# Reading the interface of a minibinder for carbon monoxide dehydrogenase subunit G

The starting design is a 72-residue minibinder with two helices and a short tail, modelled against carbon monoxide dehydrogenase subunit G from Corynebacterium. Every structure and outcome here is predicted, and none rests on a binding measurement.

Target sequence: MSKSAELTRTIDLPLDKVHEIASSETYLLTVDNASTSKLVVTEAEREVNADGSVYARVVAAREKDDGSAGFSMEQTSDITAIEDDGFTSTTVTPLPKGMGTMTVVMAYTRAGESSATVNAEIIAEVGIPLLGGKIAKKLVESADKTVDDGLERILRLAAE

Starting binder: DDDDEDDEEEIEAFFVRVMAKLKELLEVLREAARENGDDDEYEEVIEFLERIKELLKDFKLFYYFFYSSRLF

Backbone model:
């Protein structure tokens, strides 16, 4: 079952700066310093393609106290090069046990010399019988937090 | 079954409520299966619901970490 949400934000940075940070090793391959999770990145890769686009893949995991395998999460990101005063970031996070995916599409467009408009779409695909629709709806209802956390992180990194 | 009353419910309360309902339904079905000689139809439904219960546990962990990790 698939549900989606769309929202719009403004970020007070030049588009080129947003792209630099949103495609950076720090943003793509590390856990946000504001995170309270105890996930540790265990796999990380990043590639800058010839056309200026960027690919990244991370696995973050937490080991249980008894040393057995605990929760893990994989995420891939595809960031386009800037074209026509805009770029798109697409992030895919598979749900456990092949239950589905979460996809966040962030479309950035230059709004001025020091700002950009962000159009975000959050798409939840949940393959749990009977409950998938309700679960997908709950996931996309938290879309504002997901998008705002990502933009706040870009702002924090820009100020460092 | 789309229940509009759930639209404003916090996600944590949602998981607690659904898990409790599944456990209650499973108890009722297990008792009915014993009373009917463990009919194959009862056993198939019980196995299906047990799988749903396990998937929800995994999803609850995913939800917590997805929204607390701030990887994005």
């Amino acid at each position: 079952m698939s549900k989606s949400a769309e929202l719009t934000r403004t970020i007070d940075l030049p588009l080129d700066k947003v792209h630099e940070i949103a495609s950076s090793e720090t943003y793509l391959l590390t856990v946000d310093n504001a995170s309270t999770s105890k996930l540790v990145v265990t796999e990380a890769e990043r590639e800058v393609n010839a056309d200026g686009s960027v690919y990244a893949r991370v696995v973050a995991a937490r080991e249980k106290d008894d040393g057995s395998a605990g929760f893990s999460m994989e995420q891939t990101s595809d960031i386009t090069a800037i074209e026509d005063d805009g770029f798109t970031s697409t992030t895919v996070t598979p749900l456990p046990k092949g239950m589905g995916t979460m996809t966040v599409v962030m479309a950035y467009t230059r709004a001025g010399e020091s700002s950009a408009t962000v159009n975000a779409e959050i798409i939840a695909e949940v393959g749990i019988p009977l409950l998938g629709g309700k679960i997908a709806k709950k996931l996309v209802e938290s879309a504002d937090k997901t998008v705002d956390d990502g933009l706040e992180r870009i702002l924090r990194l820009a100020a460092e | 079954d789309d229940d509009d009353e759930d639209d404003e419910e916090e996600i944590e309360a949602f998981f607690v409520r659904v898990m409790a309902k599944l456990k209650e339904l499973l108890e009722v079905l297990r008792e009915a299966a014993r009373e009917n000689g463990d009919d194959d139809e009862y056993e198939e439904v019980i196995e299906f619901l047990e799988r749903i219960k396990e998937l929800l546990k995994d999803f609850k962990l995913f939800y917590y970490f997805f929204y607390s990790s701030r990887l994005f």

The second helix makes most of the contacts. Binder F62 and F66 lie against target M73, T93 and M102, while F59, Y63 and Y67 gather around target L139. The first helix leans on target K134, I135 and K138, and R70 in the tail forms a salt bridge with target D149.

Each variant is compared with the parent sequence, meaning the best design so far. Mutations always refer to the binder.

## I11->V/L55->V/F62->H

This variant is inferior by the score and is dropped. In the parent sequence, I11 touches target K138, L55 meets K97, M99 and I128, and F62 fills a largely nonpolar patch including target F71, M73 and L95. The variant has no reliable pose. Shorter side chains and a more polar ring plausibly weaken the packing, but their effects cannot be separated.

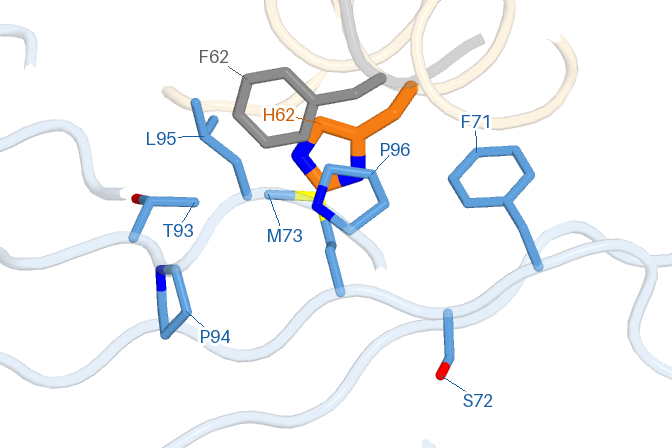
F62->H near target F71, M73, T93 and L95, with the old side chain gray, the new one orange and target residues blue. These views use one predicted model apiece and draw its polar contacts as dashes; the text goes by what most predictions agree on, which may be fewer bonds.

## L61->F/F66->T/R70->D

The result is far inferior by the score, and no dependable pose emerges. L61 originally touches target F71. Threonine removes the ring that F66 lays on target M73, T93 and M102, and aspartate puts a negative charge where R70 pairs with target D149. Either change could be costly.

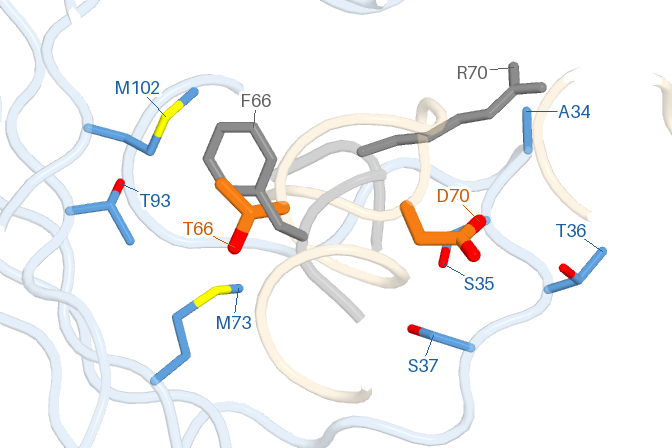
R70->D and F66->T, with the variant laid onto the earlier pose, near target S35, M73, T93 and M102.

## F66->Q

Alone, this mutation is inferior by the score. The binder can no longer be placed with confidence. The likely reason is that a flexible polar amide is a poor substitute for a flat, greasy ring against target M73 and M102.

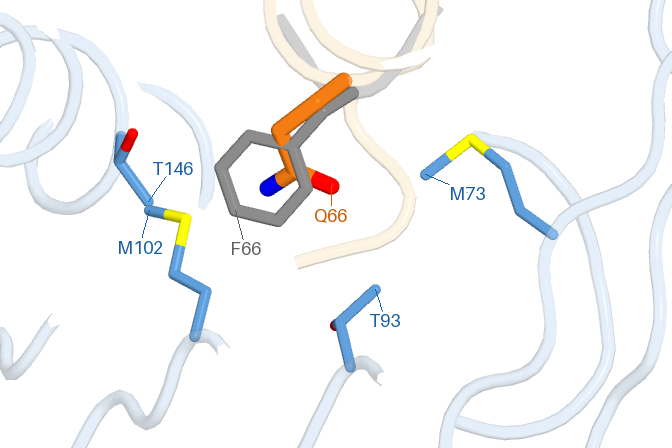
F66->Q beside target M73, T93, M102 and T146.

## F72->Q

By the score, this is about level with the parent sequence, which stays. The terminal phenylalanine packs on target Q75, T91 and T146 and makes a backbone hydrogen bond to Y27. Glutamine gives these up and rests against target Y27, while binder L71 picks up target Q75. The last residue apparently needs no ring.

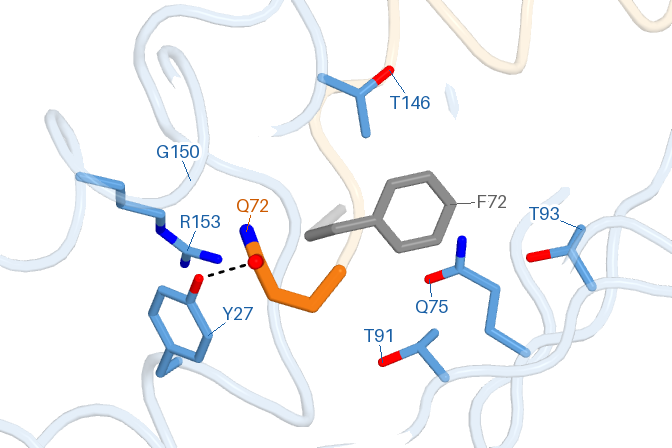
F72->Q among target Y27, Q75, T91 and T146.

## F65->E

The score hardly moves, and the mutation is not kept. F65 packs against target L39, R62 and F71. Glutamate loses L39, keeps F71 and forms a salt bridge with R62, which may compensate for the lost packing.

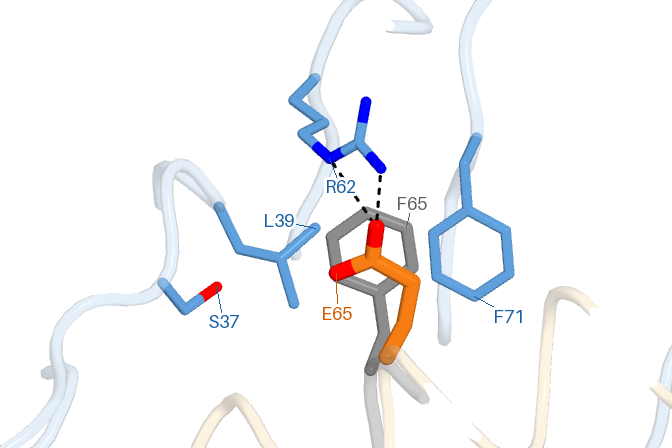
F65->E next to target L39, R62 and F71.

## F14->Q/L56->F/R70->H

This combination proves far inferior by the score. It removes the F14 ring from target K134, I135 and K138, enlarges L56 beside target L131 and I135, and replaces the arginine that pairs with target D149. Without a trustworthy pose, the new contacts cannot be read.

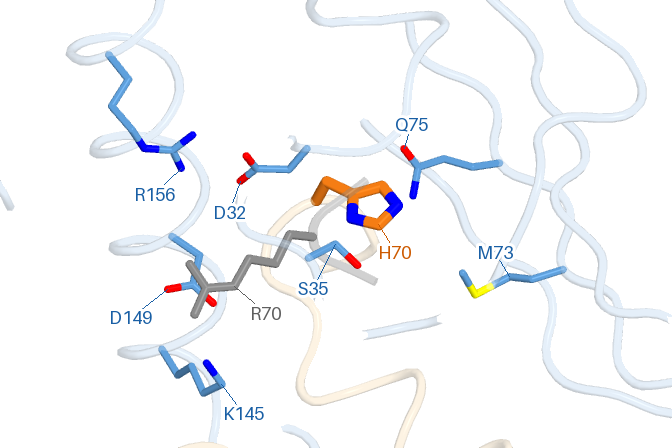
R70->H, with the variant laid onto the earlier pose, near target D32, S35 and D149.

## F48->I

The score is essentially unchanged, so the parent sequence stands. F48 touches the target loop at P129 and L130, whereas isoleucine makes no lasting contact. That piece of packing seems dispensable.

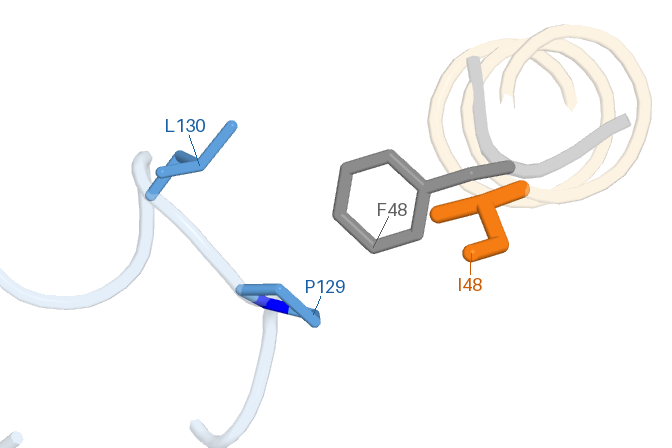
F48->I by target P129 and L130.

## F14->Q/D58->Y/F66->M

Here the variant is far inferior by the score and lacks a credible pose. The F14 and F66 rings both go, along with the charge that lets D58 pair with target K97. Methionine is at least nonpolar, but the accompanying mutations hide whether it could serve at position 66.

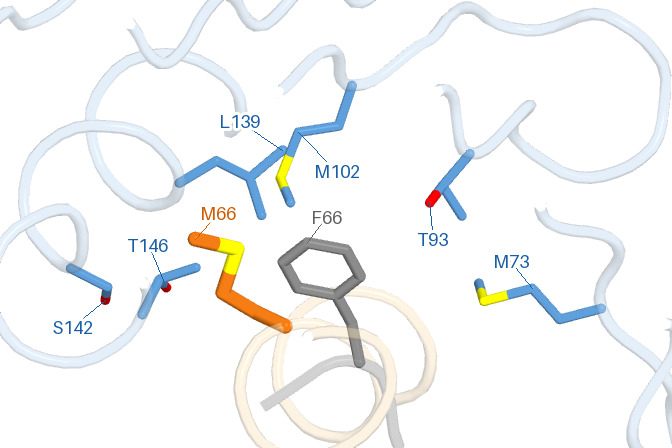
F66->M near target M73, T93, M102 and L139.

## D3->E/F14->Y/F48->P

These mutations roughly tie with the parent sequence by the score and are not adopted. E3 grazes target K134, where D3 had no steady partner. Y14 keeps target K134 and K138 but loses I135, P48 leaves the target loop, and binder Y63 loses its hydrogen bond to target S142. Both F14->Q variants fare much worse, hinting that a ring matters at 14, though each carries other mutations.

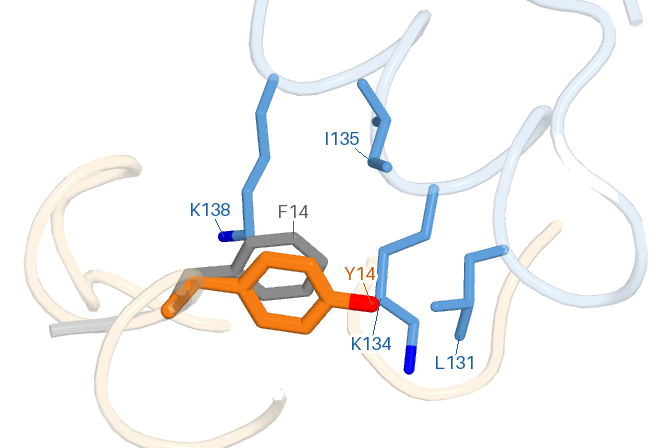
F14->Y alongside target K134, I135 and K138.

## F66->N

Asparagine is inferior by the score and is rejected. As with glutamine, the pose becomes uncertain. Amides of different lengths both falling short suggests that the patch at target M73 and M102 needs a large nonpolar partner.

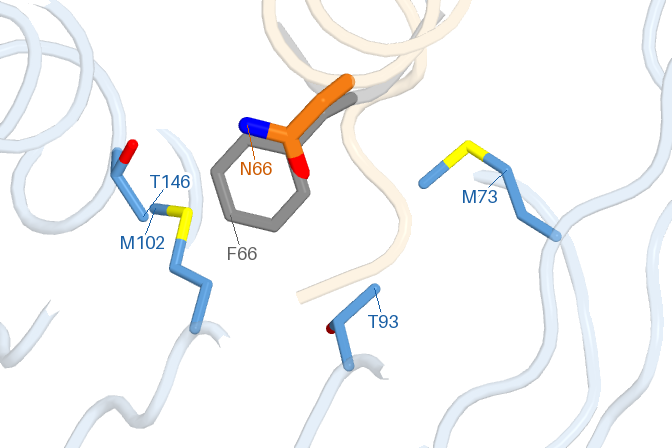
F66->N facing target M73, T93 and M102.

## D7->T/F59->M/Y67->F

Superior by the score, this variant becomes the parent sequence. M59 keeps the phenylalanine's contacts with target L95, M99, I135 and L139 and adds I128, perhaps because a flexible chain fits this hollow better. F67 still packs on target L139 and S142, without the tyrosine's hydrogen bond to the L139 backbone.

Position 7 trades a glancing contact with target K138 for one with K145, and K138 now meets binder Y63 instead of I11. No mutation can be credited individually.

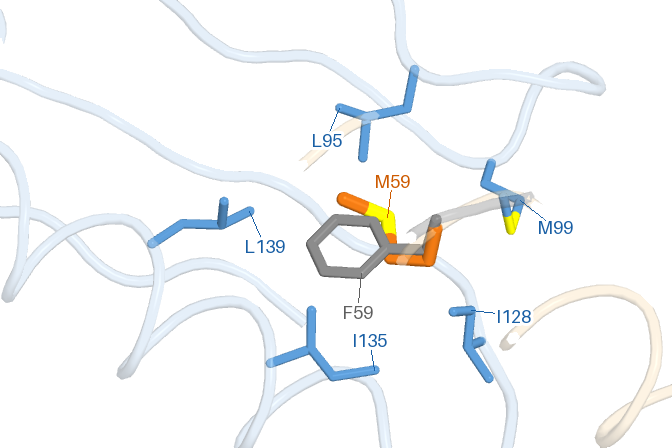
F59->M surrounded by target L95, M99, I128, I135 and L139.

## Y63->F

Removing this hydroxyl is superior by the score, and the mutation is carried forward. Y63 hydrogen-bonds to target S142 and the K138 backbone. Phenylalanine loses both bonds, keeps its packing on K138 and L139 and adds I135, which binder F15 now reaches too. Snugger nonpolar packing apparently outweighs the hydrogen bonds, which must compete with water anyway.

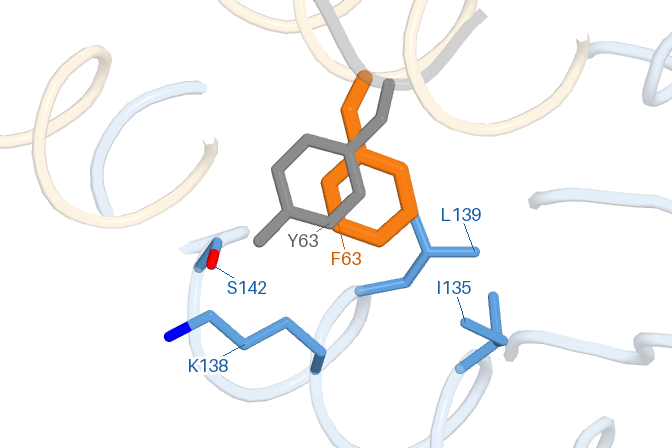
Y63->F against target I135, K138, L139 and S142.

## L71->F

The score shows no real difference, and leucine stays. In the current parent sequence, L71 touches target V31, whereas the phenylalanine lies on target Q75. This looks like an even exchange of partners.

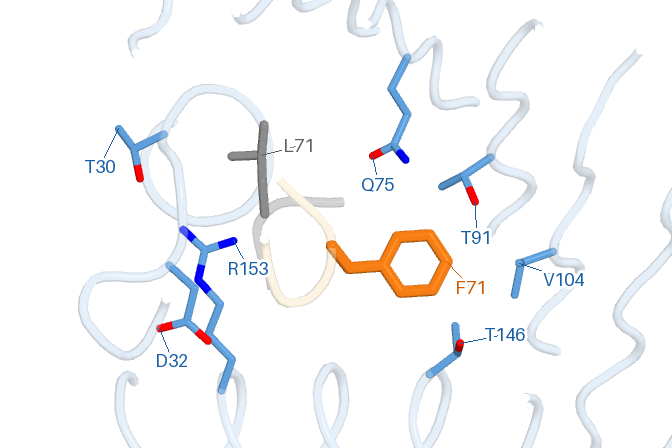
L71->F near target T30, D32, Q75 and T91.

## F48->L/F65->Y/F72->Q

Together these are superior by the score and give the next parent sequence. L48 retains the contact with target P129. Y65 keeps target L39, R62 and F71 and adds S37, a polar neighbour suited to a hydroxyl. Q72 moves from target Q75 and T91 to Y27 and T146.

Earlier changes at 48 and 72 are neutral, which makes Y65 a tempting explanation. It is never tested alone, however, and the background has changed.

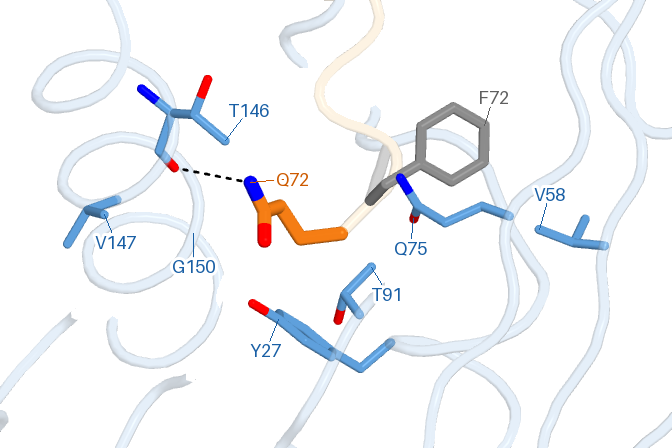
F72->Q with target Y27, Q75, T91 and T146.

## E54->D/F66->Q/S69->H

This set comes out inferior by the score and is discarded. Position 54 has no steady target contact either way. Q66 still touches target M73 and M102 but loses T93 and T146. H69 hydrogen-bonds to target T36 and the S37 backbone, while the backbone bonds from binder positions 68 and 69 to target S35 disappear. The result fits the earlier cost of F66->Q, although the rearranged tail may contribute.

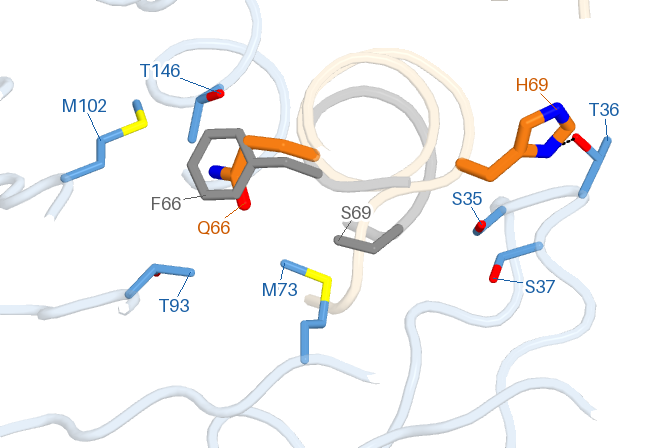
S69->H and F66->Q near target S35, T36, S37, M73 and M102.

## I52->L/L61->P/Y65->V

The variant is far inferior by the score. L52 keeps target P129 but loses L130, and V65 gives up target S37 and R62 while gaining M73. P61 still touches target F71, but proline lacks the backbone NH that a helix needs and may distort this heavily used stretch. Binder T7, F15 and L48 also lose contacts, suggesting a wider shift.

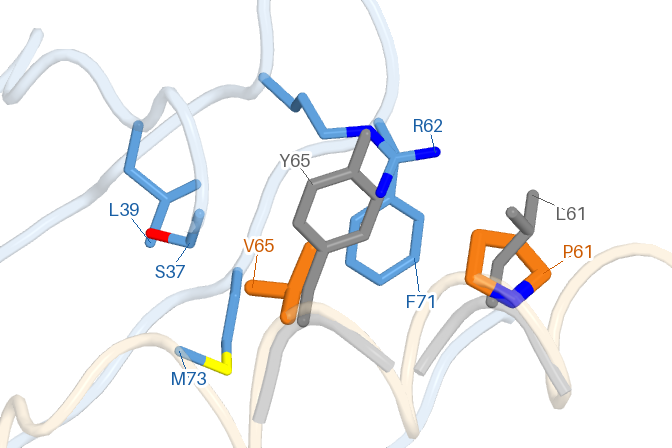
Y65->V and L61->P beside target L39, R62, F71 and M73.

## L49->I/L55->M/L56->Y

This trio is superior by the score and takes over as the parent sequence. I49 loses a marginal contact with target L130. M55 extends from target M99 to I128 and P129. Y56 keeps target L131 and I135, adds I128, and hydrogen-bonds to the backbone of P129 and L131.

Binder K21 and L25 also join this loop, while F14 lets go of target K134 and L48 of P129. A fuller grip on the loop probably explains the gain, though no mutation is isolated.

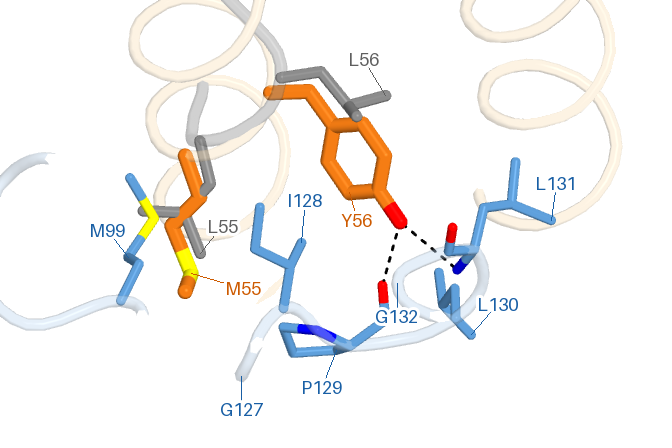
L56->Y and L55->M at target M99, I128, P129 and L131.

## K21->W

Tryptophan is inferior by the score, so lysine stays. K21 touches target L131, and the larger ring reaches L130 and K134 as well. Binder L22, L48 and I52 gain loop contacts, but L25 loses target L131 and Y56 loses I128. The bulk may disturb a good fit, though the contacts do not clearly explain the outcome.

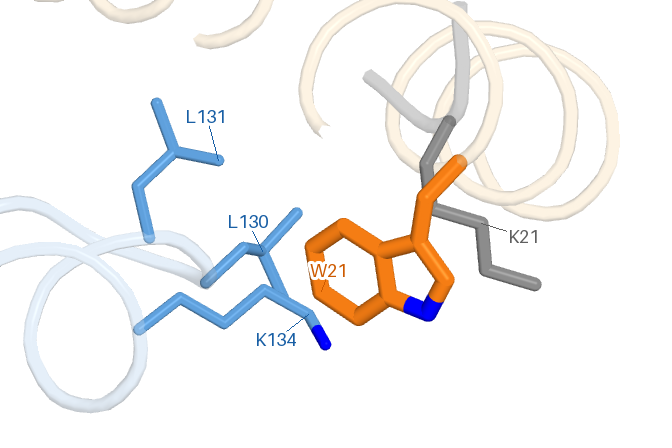
K21->W next to target L130, L131 and K134.

## The resulting design

The best design overall is the L49->I/L55->M/L56->Y variant, which also inherits D7->T/F59->M/Y67->F, Y63->F and F48->L/F65->Y/F72->Q. It is far superior to the start by the score, and its interface is predicted with confidence.

Final binder: DDDDEDTEEEIEAFFVRVMAKLKELLEVLREAARENGDDDEYEEVIELIERIKEMYKDMKLFFYYFFSSRLQ

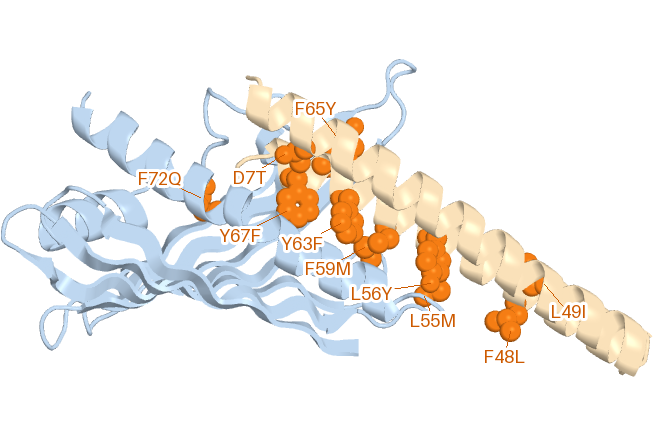
The final complex, with the target pale blue, the binder pale orange and side chains that differ from the start as orange spheres.

## What this target wants from a binder

The predictions favor a nonpolar face on the binder's second helix. F66 against target M73, T93 and M102 has the clearest support, with F62 packing beside it. Position 63 prefers phenylalanine to tyrosine against target I135, K138 and L139. M59 and F67 also suit this region, although they arrive in combination.

At the target loop from I128 to L131, the favored set has a long, flexible M55 and a Y56 that both packs and bonds to the backbone. Tyrosine fits the more polar edge at binder position 65, where glutamate is also tolerated. Positions 48, 71 and 72 accept the substitutions tried. On less direct evidence, keep a ring at 14, D58 for target K97, and R70 for target D32 and D149.

The models argue against polar amides at 66, tryptophan at 21 and, probably, proline at 61 in the middle of the binding face.